Client: What surface does this minibinder cover on its target, the LUD domain-containing protein from Helicobacter?

The target sequence is: MSKATILRDISNALKQNPLSVEKAHYTDIIIPVEQDPIAEYKRLQALNRAVVIECSKEEIASKINEVATKENITETLIPQSLMHLDLSIQKVCYDKTMEEMKDILFEIPCSVVEADYGVANLGITSMVSSSNQPRLASLITRCCVILLDKNKIKPNMSAVLCDVKAKYPQALPSNILFIAGPSRTADIELQVVFGVHGPQVVYVVLY

The starting binder, 64 residues long, is: SEAEARARNEYLKARIAQVRRDLADFESKTDWRLEITFFIDRDENGYIKAVSFSVVLRPKPPGQ

Here is the predicted structure of the unmutated complex.
């Protein structure tokens, strides 16, 4: 694909489809690139159709409970590090092998995960692979609640990757997952192959 | 509407292209190579409605 074709496609996308009036009063095409990466992150996450909820660290549990009520959720997968949260729903801990967890992953409607980074110029969330929480938890459940420390929002992907390189100078992580909003499966072949698909609803609790 | 779906499709294509440029820039400036896998969700007309991706970091081979 030529450079001119790529540039034309980008320009057309920015011109052709202004945001809806209710969501776009602060659009967008005449506003310069944001100096505030948190504001840029929130704006682009909304365009990626994730719901951003800002709160204090002390409000995290109450915001998760509000999401659970809104989405009719009675139980959630949650990492060991968050088992202390006072949730109104049942907590199912990531404390088993992936093989032992696979049936649970397909039955539980929600996961709570901790993000490692936000990427401001793309409005996406990043999780570095670790033994603490399996990547599949953020990809399989219908609803995903992502906890993100606003201080971990980086301006772009290069900044994220540089930080990862600095943290793991001797041993590279196996994978870095980037989530750009909700995804739904159109998979009807459940009796043959189970695909890995993103969640239908994504919340980012930004603290 | 189809107009909204087409606009979102073009927006997400532009974001994919930006991701590829940012990753290439990182590779050009470091001794790391990146392997990227996109997870793309499409509507019934084939328009992209959601994208996620994973990146695997590997050291570059010596002399390459």

Consultant: It covers an exposed strand edge and the hydrophobic patch beside it. The binder's second strand pairs with target I176 and F178, while its helix lies across target L122, M157 and L161. The structures and every effect on binding are computed rather than measured, reflecting a structure prediction model's assessment of the interface.

Client: With the start as the current lead, what does R8T/L23R do?

Consultant: In the binder helix, R8 hydrogen bonds to the target L47 backbone and lies against the like-charged target R49, while binder L23 rests on target M157. Predicted affinity is about unchanged, so the start stays. Both new side chains make little contact, but the pose shifts, and new contacts with target S158 and L161 may compensate.

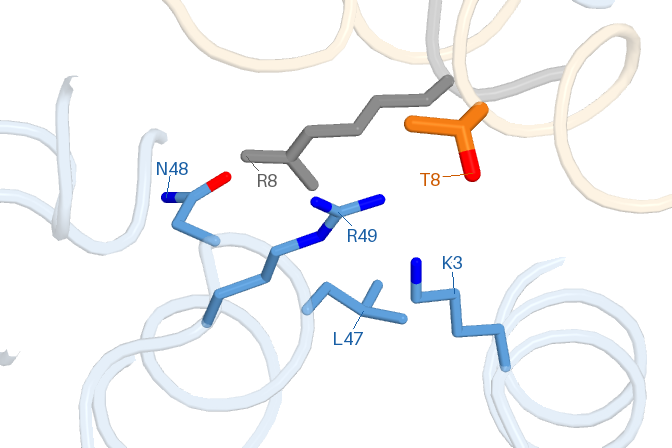
R8T is shown with the old side chain in gray, the new one in orange, and target K3, L47, N48 and R49 in blue. Only one of the repeated predictions is pictured each time, with dashes for its possible hydrogen bonds; the text follows the consensus of the predictions, so the two can differ.

Client: What about S52N?

Consultant: Binder S52, on the second strand, only grazes target F178, I179 and A180. The mutation is predicted to strengthen binding greatly, and this candidate becomes the current lead. Asparagine hydrogen bonds to the target A180 backbone, probably because its amide reaches farther than serine's hydroxyl. The pose also shifts, bringing binder R15 against target I30 and letting binder Q18 bond to the backbone of target I29 and I30.

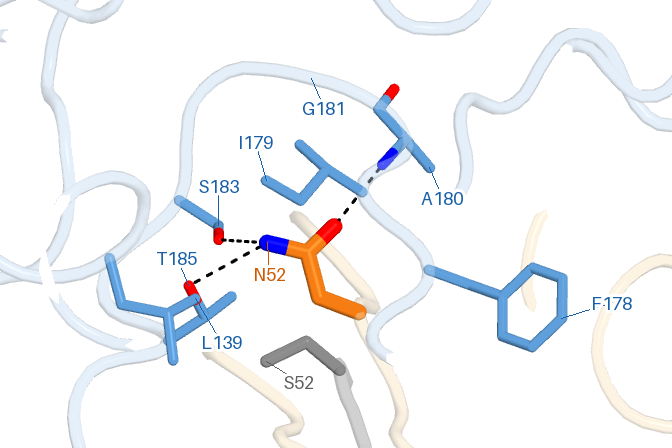
S52N is shown with target F178, I179, A180 and G181.

Client: How does R21T fare on that background?

Consultant: On the binder helix, R21 hydrogen bonds to the target T27 backbone and leans on target I29. By the model, this candidate is about as likely to bind, and it is not kept. Threonine only brushes target Y26 and T27, suggesting that the arginine's contacts add little.

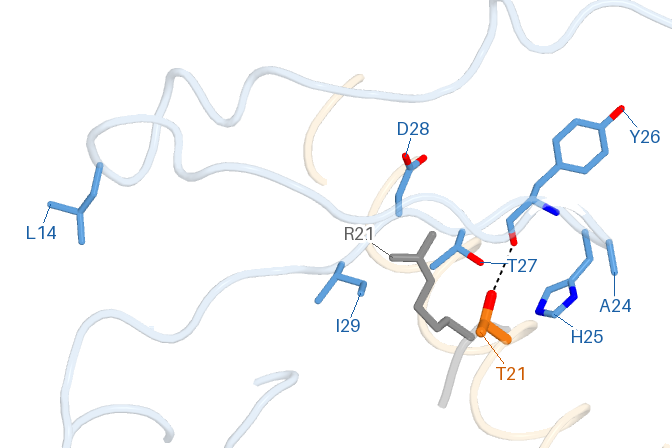
R21T appears with target Y26, T27, D28 and I29.

Client: And A17W?

Consultant: Binder A17, also helical, scarcely reaches target I29. Predicted affinity holds level, and alanine stays. Tryptophan makes no more contact than alanine, so its bulk seems to go unused, while gains and losses elsewhere may cancel.

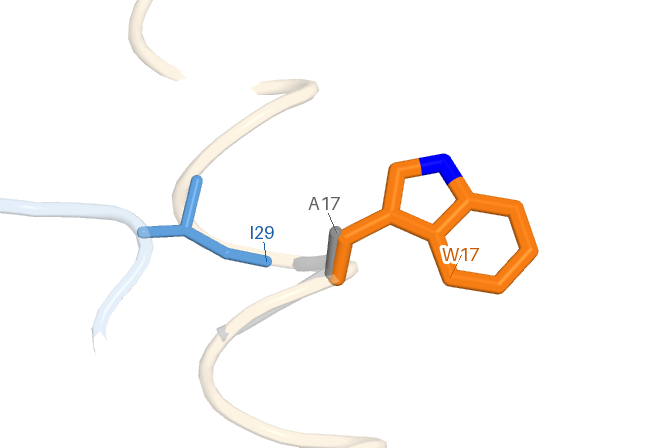
A17W is shown near target I29, with the old binder laid onto the new pose.

Client: What happens with D22Q/F38K?

Consultant: D22 on the binder helix hydrogen bonds to target N121, while F38 on its first strand has no consistent target contact. The pair is predicted to weaken binding and is dropped. Glutamine bonds to the target M157 backbone instead, and the shifted binder loses contacts with target I30 and T185. Either the changed bond or a disturbed binder strand could be responsible.

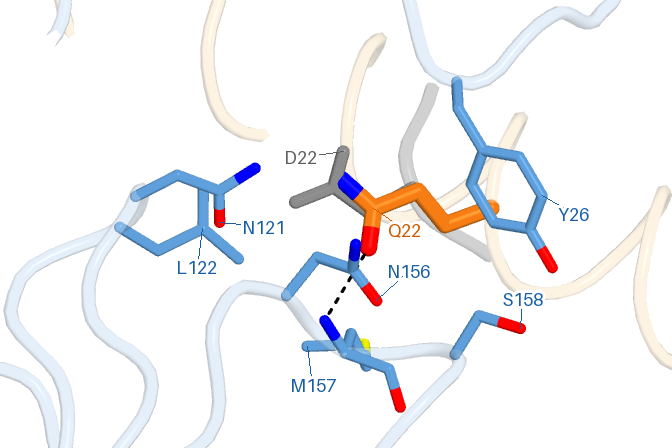
D22Q is drawn with target N121, N156, M157 and S158.

Client: What does Q18L do?

Consultant: From the helix, binder Q18 bonds to the backbone of target I29 and I30 and lies against target I30 and L122. There is no clear change in predicted affinity, so glutamine remains. Leucine's side chain cannot form those hydrogen bonds but keeps both packing partners, which may be enough here.

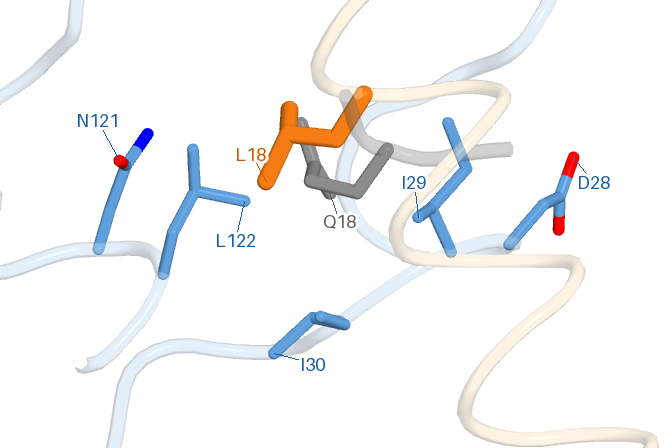
Q18L is shown with target I29, I30 and L122.

Client: How about R20D?

Consultant: R20 sits on the binder helix without a stable target partner. This candidate is less likely to bind, by the model, and is set aside. Aspartate has no partner either, but the pose moves and contacts with target I29 and I30 disappear. The charge reversal may act indirectly, perhaps by changing how the helix sits.

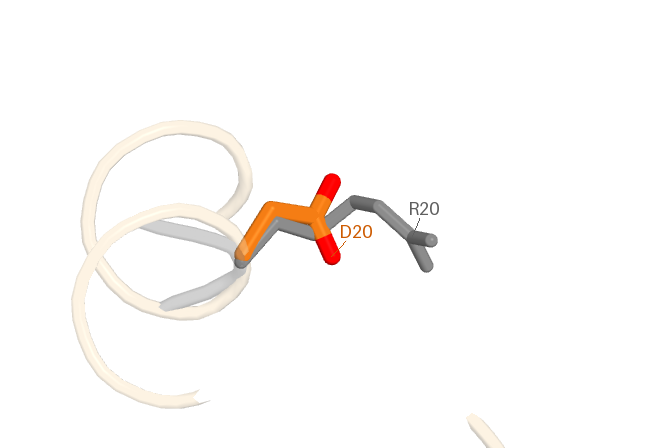
R20D is shown with the old binder laid onto the new pose and no target residue close enough to draw.

Client: And R42Y?

Consultant: Binder R42, on the first strand, makes no lasting contact with the target. Predicted affinity stays about the same, and so the current lead stands. Tyrosine also finds no partner, which may explain the tolerance, although some binder helix contacts are lost.

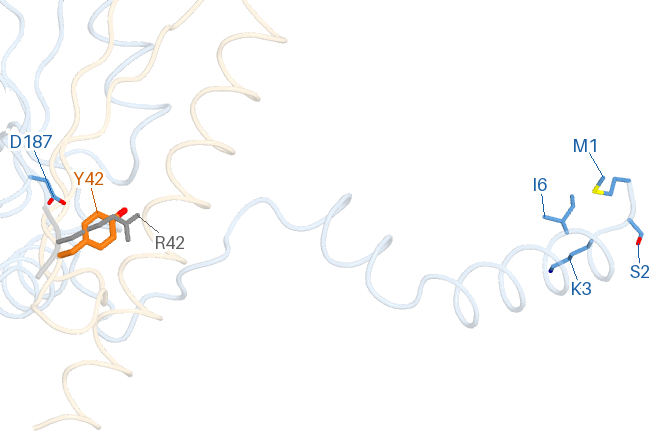
R42Y appears with target M1, K3, I6 and D187.

Client: What about R20K?

Consultant: This again replaces the binder's helical R20, which lacks a steady partner. It is predicted to leave binding essentially unchanged and is not carried forward. Lysine is likewise unengaged, and binder F39 loses its contact with target T185. Taken with R20D, this suggests that the position suits a positive charge better than a negative one.

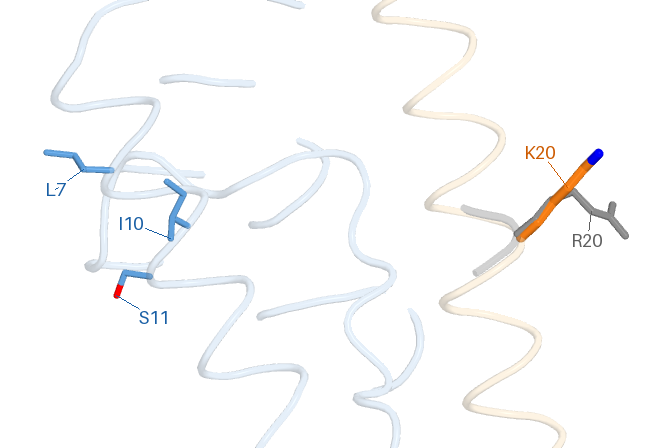
R20K is drawn with target L7, I10 and S11.

Client: How does V55Y compare?

Consultant: On the second strand, binder V55 pairs backbone to backbone with target I176 and rests against target F178. Predicted affinity decreases, so valine stays. Tyrosine touches target L161, I176 and F178, but the backbone bond is gone and the shifted helix loses contacts with target I29 and I30. The ring probably crowds the strand pairing.

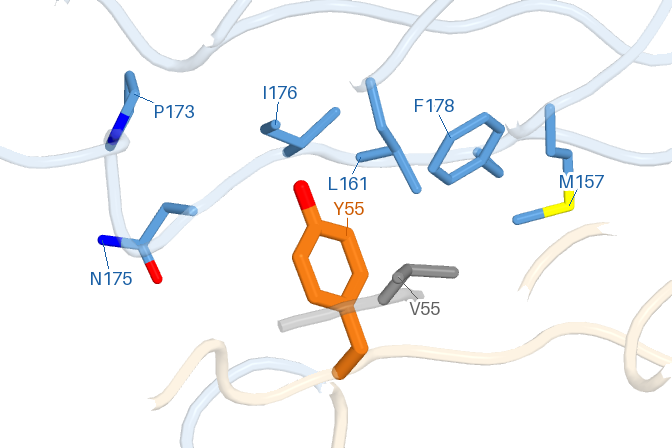
V55Y is shown with target L161, I176 and F178.

Client: What comes of R15F?

Consultant: R15 on the binder helix lies against target I30 and L122 and hydrogen bonds to target N48. By the model, this candidate is far more likely to bind, making S52N/R15F the current lead. Phenylalanine gives up the hydrogen bond, keeps both packing partners and adds target I124. An aromatic ring likely suits this hydrophobic cluster better than a charged group does. Binder N52 also gains a bond to the target G181 backbone.

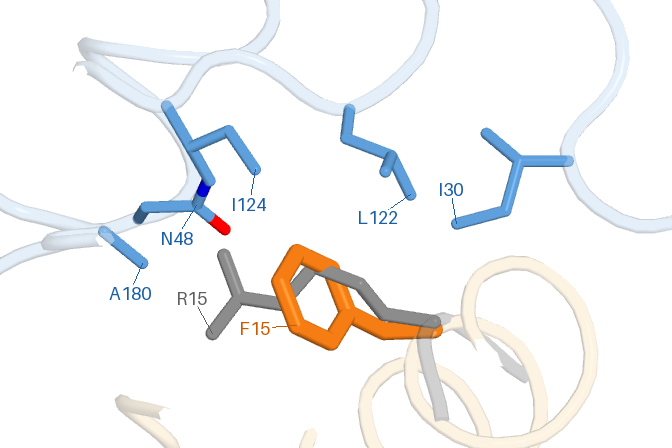
R15F appears with target I30, N48, L122 and I124.

Client: And P59F?

Consultant: Binder P59, toward the end of the second strand, just brushes target L172. The mutation is predicted to weaken binding, and proline is retained. Phenylalanine only grazes target P169, and helix contacts rearrange around target D28 to I30. The local contacts do not explain the decline.

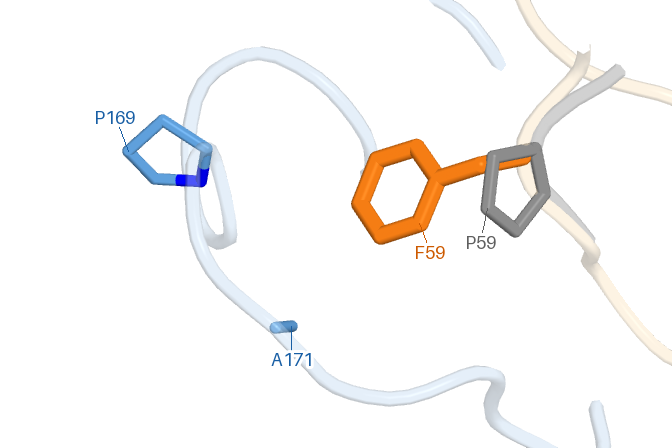
P59F is shown with target P169 and A171, with the old binder laid onto the new pose.

Client: What does F53W do?

Consultant: Binder F53, on the second strand, nestles among target I124, M157 and F178 and shares a backbone hydrogen bond with that F178. Predicted affinity decreases sharply, so phenylalanine stays. Tryptophan keeps the same partners, but binder N52 loses its packing against target I179 and the helix contacts rearrange. The larger ring may fit poorly and displace its neighbors.

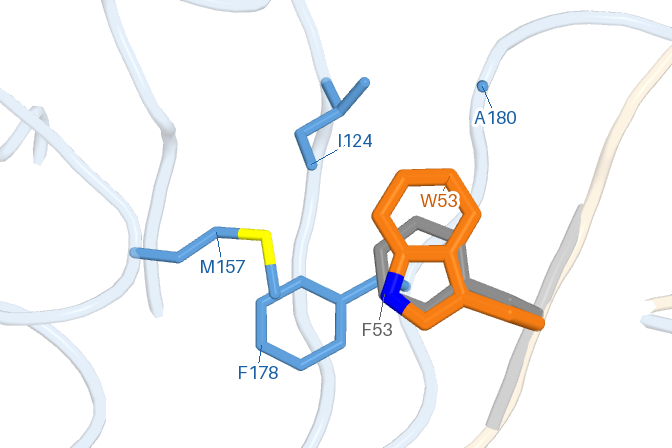
F53W is shown with target I124, M157 and F178, with the old binder laid onto the new pose.

Client: How about Y11I/K49E?

Consultant: Y11 on the binder helix touches target I30 and L47 and hydrogen bonds to target N48. Binder K49, on the second strand, sits near the like-charged target R184. The model makes this candidate less likely to bind, and it is dropped. Isoleucine retains only target I30, and glutamate hardly reaches target R49 or R184. Losing the tyrosine's contacts may outweigh any relief of repulsion, though neither mutation is tested alone.

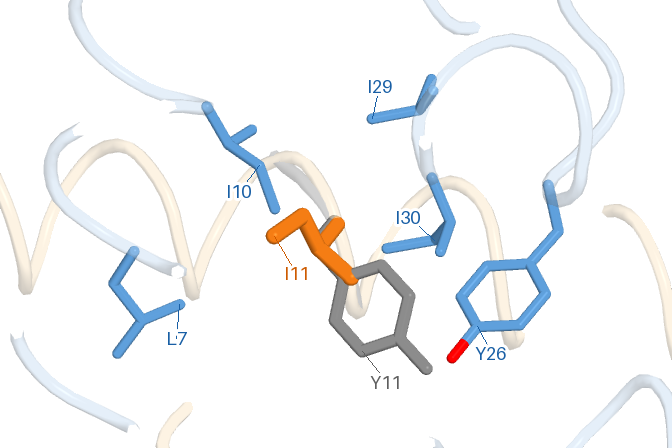
Y11I is shown with target Y26, I29 and I30, with the old binder laid onto the new pose.

Client: What happens with L23A/W32I?

Consultant: L23 on the binder helix contacts target M157, and W32 on its first strand lies against target K165 and L172. Predicted affinity increases, and both mutations join the current lead. Alanine nearly loses touch with target M157, while isoleucine keeps both of the tryptophan's partners. Binder A14 and R21 gain contacts with target D28, though some nearby contacts go. Smaller side chains may let the binder settle better, but neither mutation can take the credit alone.

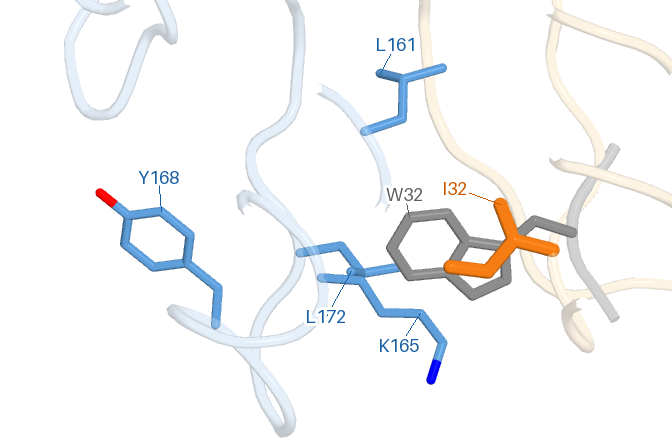
W32I is drawn with target L161, K165, Y168 and L172.

Client: And D22E?

Consultant: The binder's helical D22 hydrogen bonds to target N121 and touches target M157. Binding is predicted to be about as strong, so aspartate remains. Glutamate keeps both contacts and adds a bond to the target M157 backbone, but losses at target S158 and K165 may offset the gains.

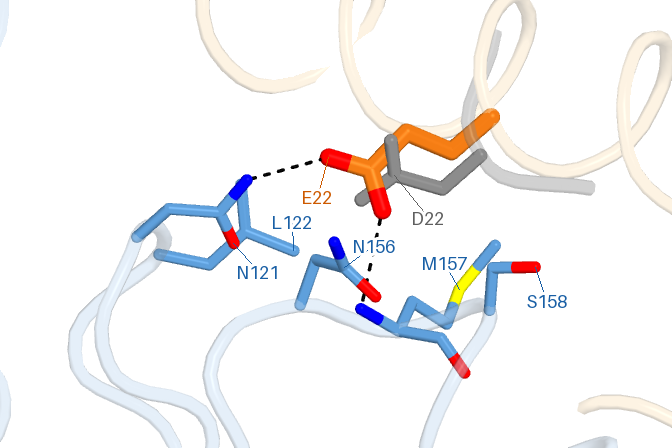
D22E appears with target N121, M157 and S158.

Client: What about D41E?

Consultant: On the first strand, binder D41 rests against target S183 and R184 and bonds to the latter's backbone. Predicted affinity barely moves, leaving the current lead in place. Glutamate lets go of target S183 but preserves the bond and packing at target R184, so either acid seems to serve.

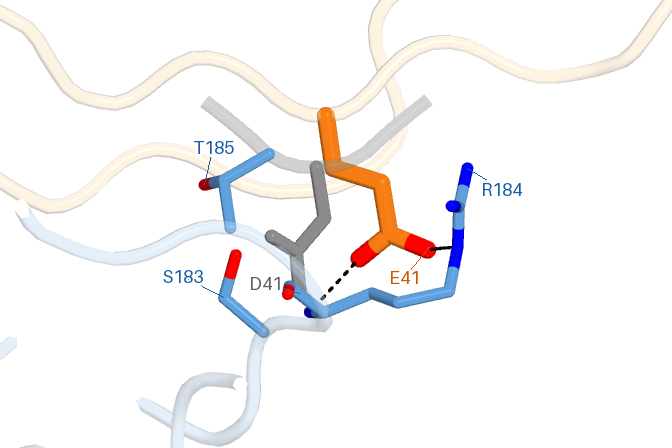
D41E is shown with target S183, R184 and T185.

Client: Which candidate ranks highest overall?

Consultant: The one carrying R15F/L23A/W32I/S52N. Its predicted affinity is far above that of the start, and its interface is modelled with confidence.

Its sequence is: SEAEARARNEYLKAFIAQVRRDAADFESKTDIRLEITFFIDRDENGYIKAVNFSVVLRPKPPGQ

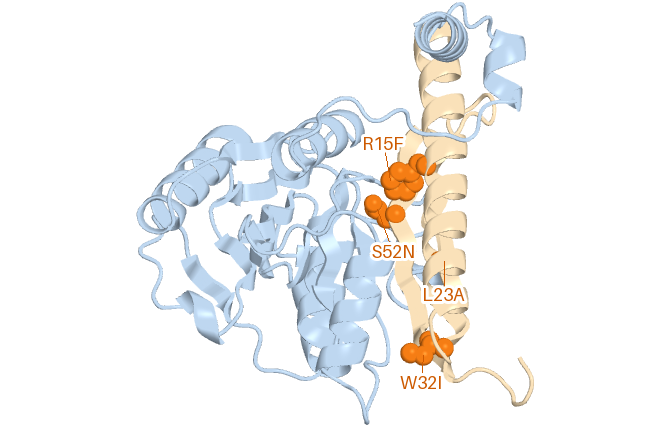
The whole final complex shows the target in pale blue and the binder in pale orange, with side chains that differ from the start as orange spheres.

Client: So what does this target want from a binder?

Consultant: The predictions favor a closely fitted strand along target I176 to G181. That means asparagine at binder position 52 to reach the target backbone, phenylalanine at 53 among target I124, M157 and F178, and a compact valine at 55 to preserve strand pairing. On the binder helix, they favor phenylalanine at 15 against target I30, L122 and I124, and probably tyrosine at 11. Smaller hydrophobic residues at binder 23 and 32 are favored as a pair, and either acid suits 22 and 41.

They argue against larger aromatic rings at binder 53 and 55, phenylalanine at 59, aspartate at 20, and the combinations D22Q/F38K and Y11I/K49E. In the model, this surface rewards hydrophobic side chains of fitting size, with a polar group placed where it can reach exposed backbone.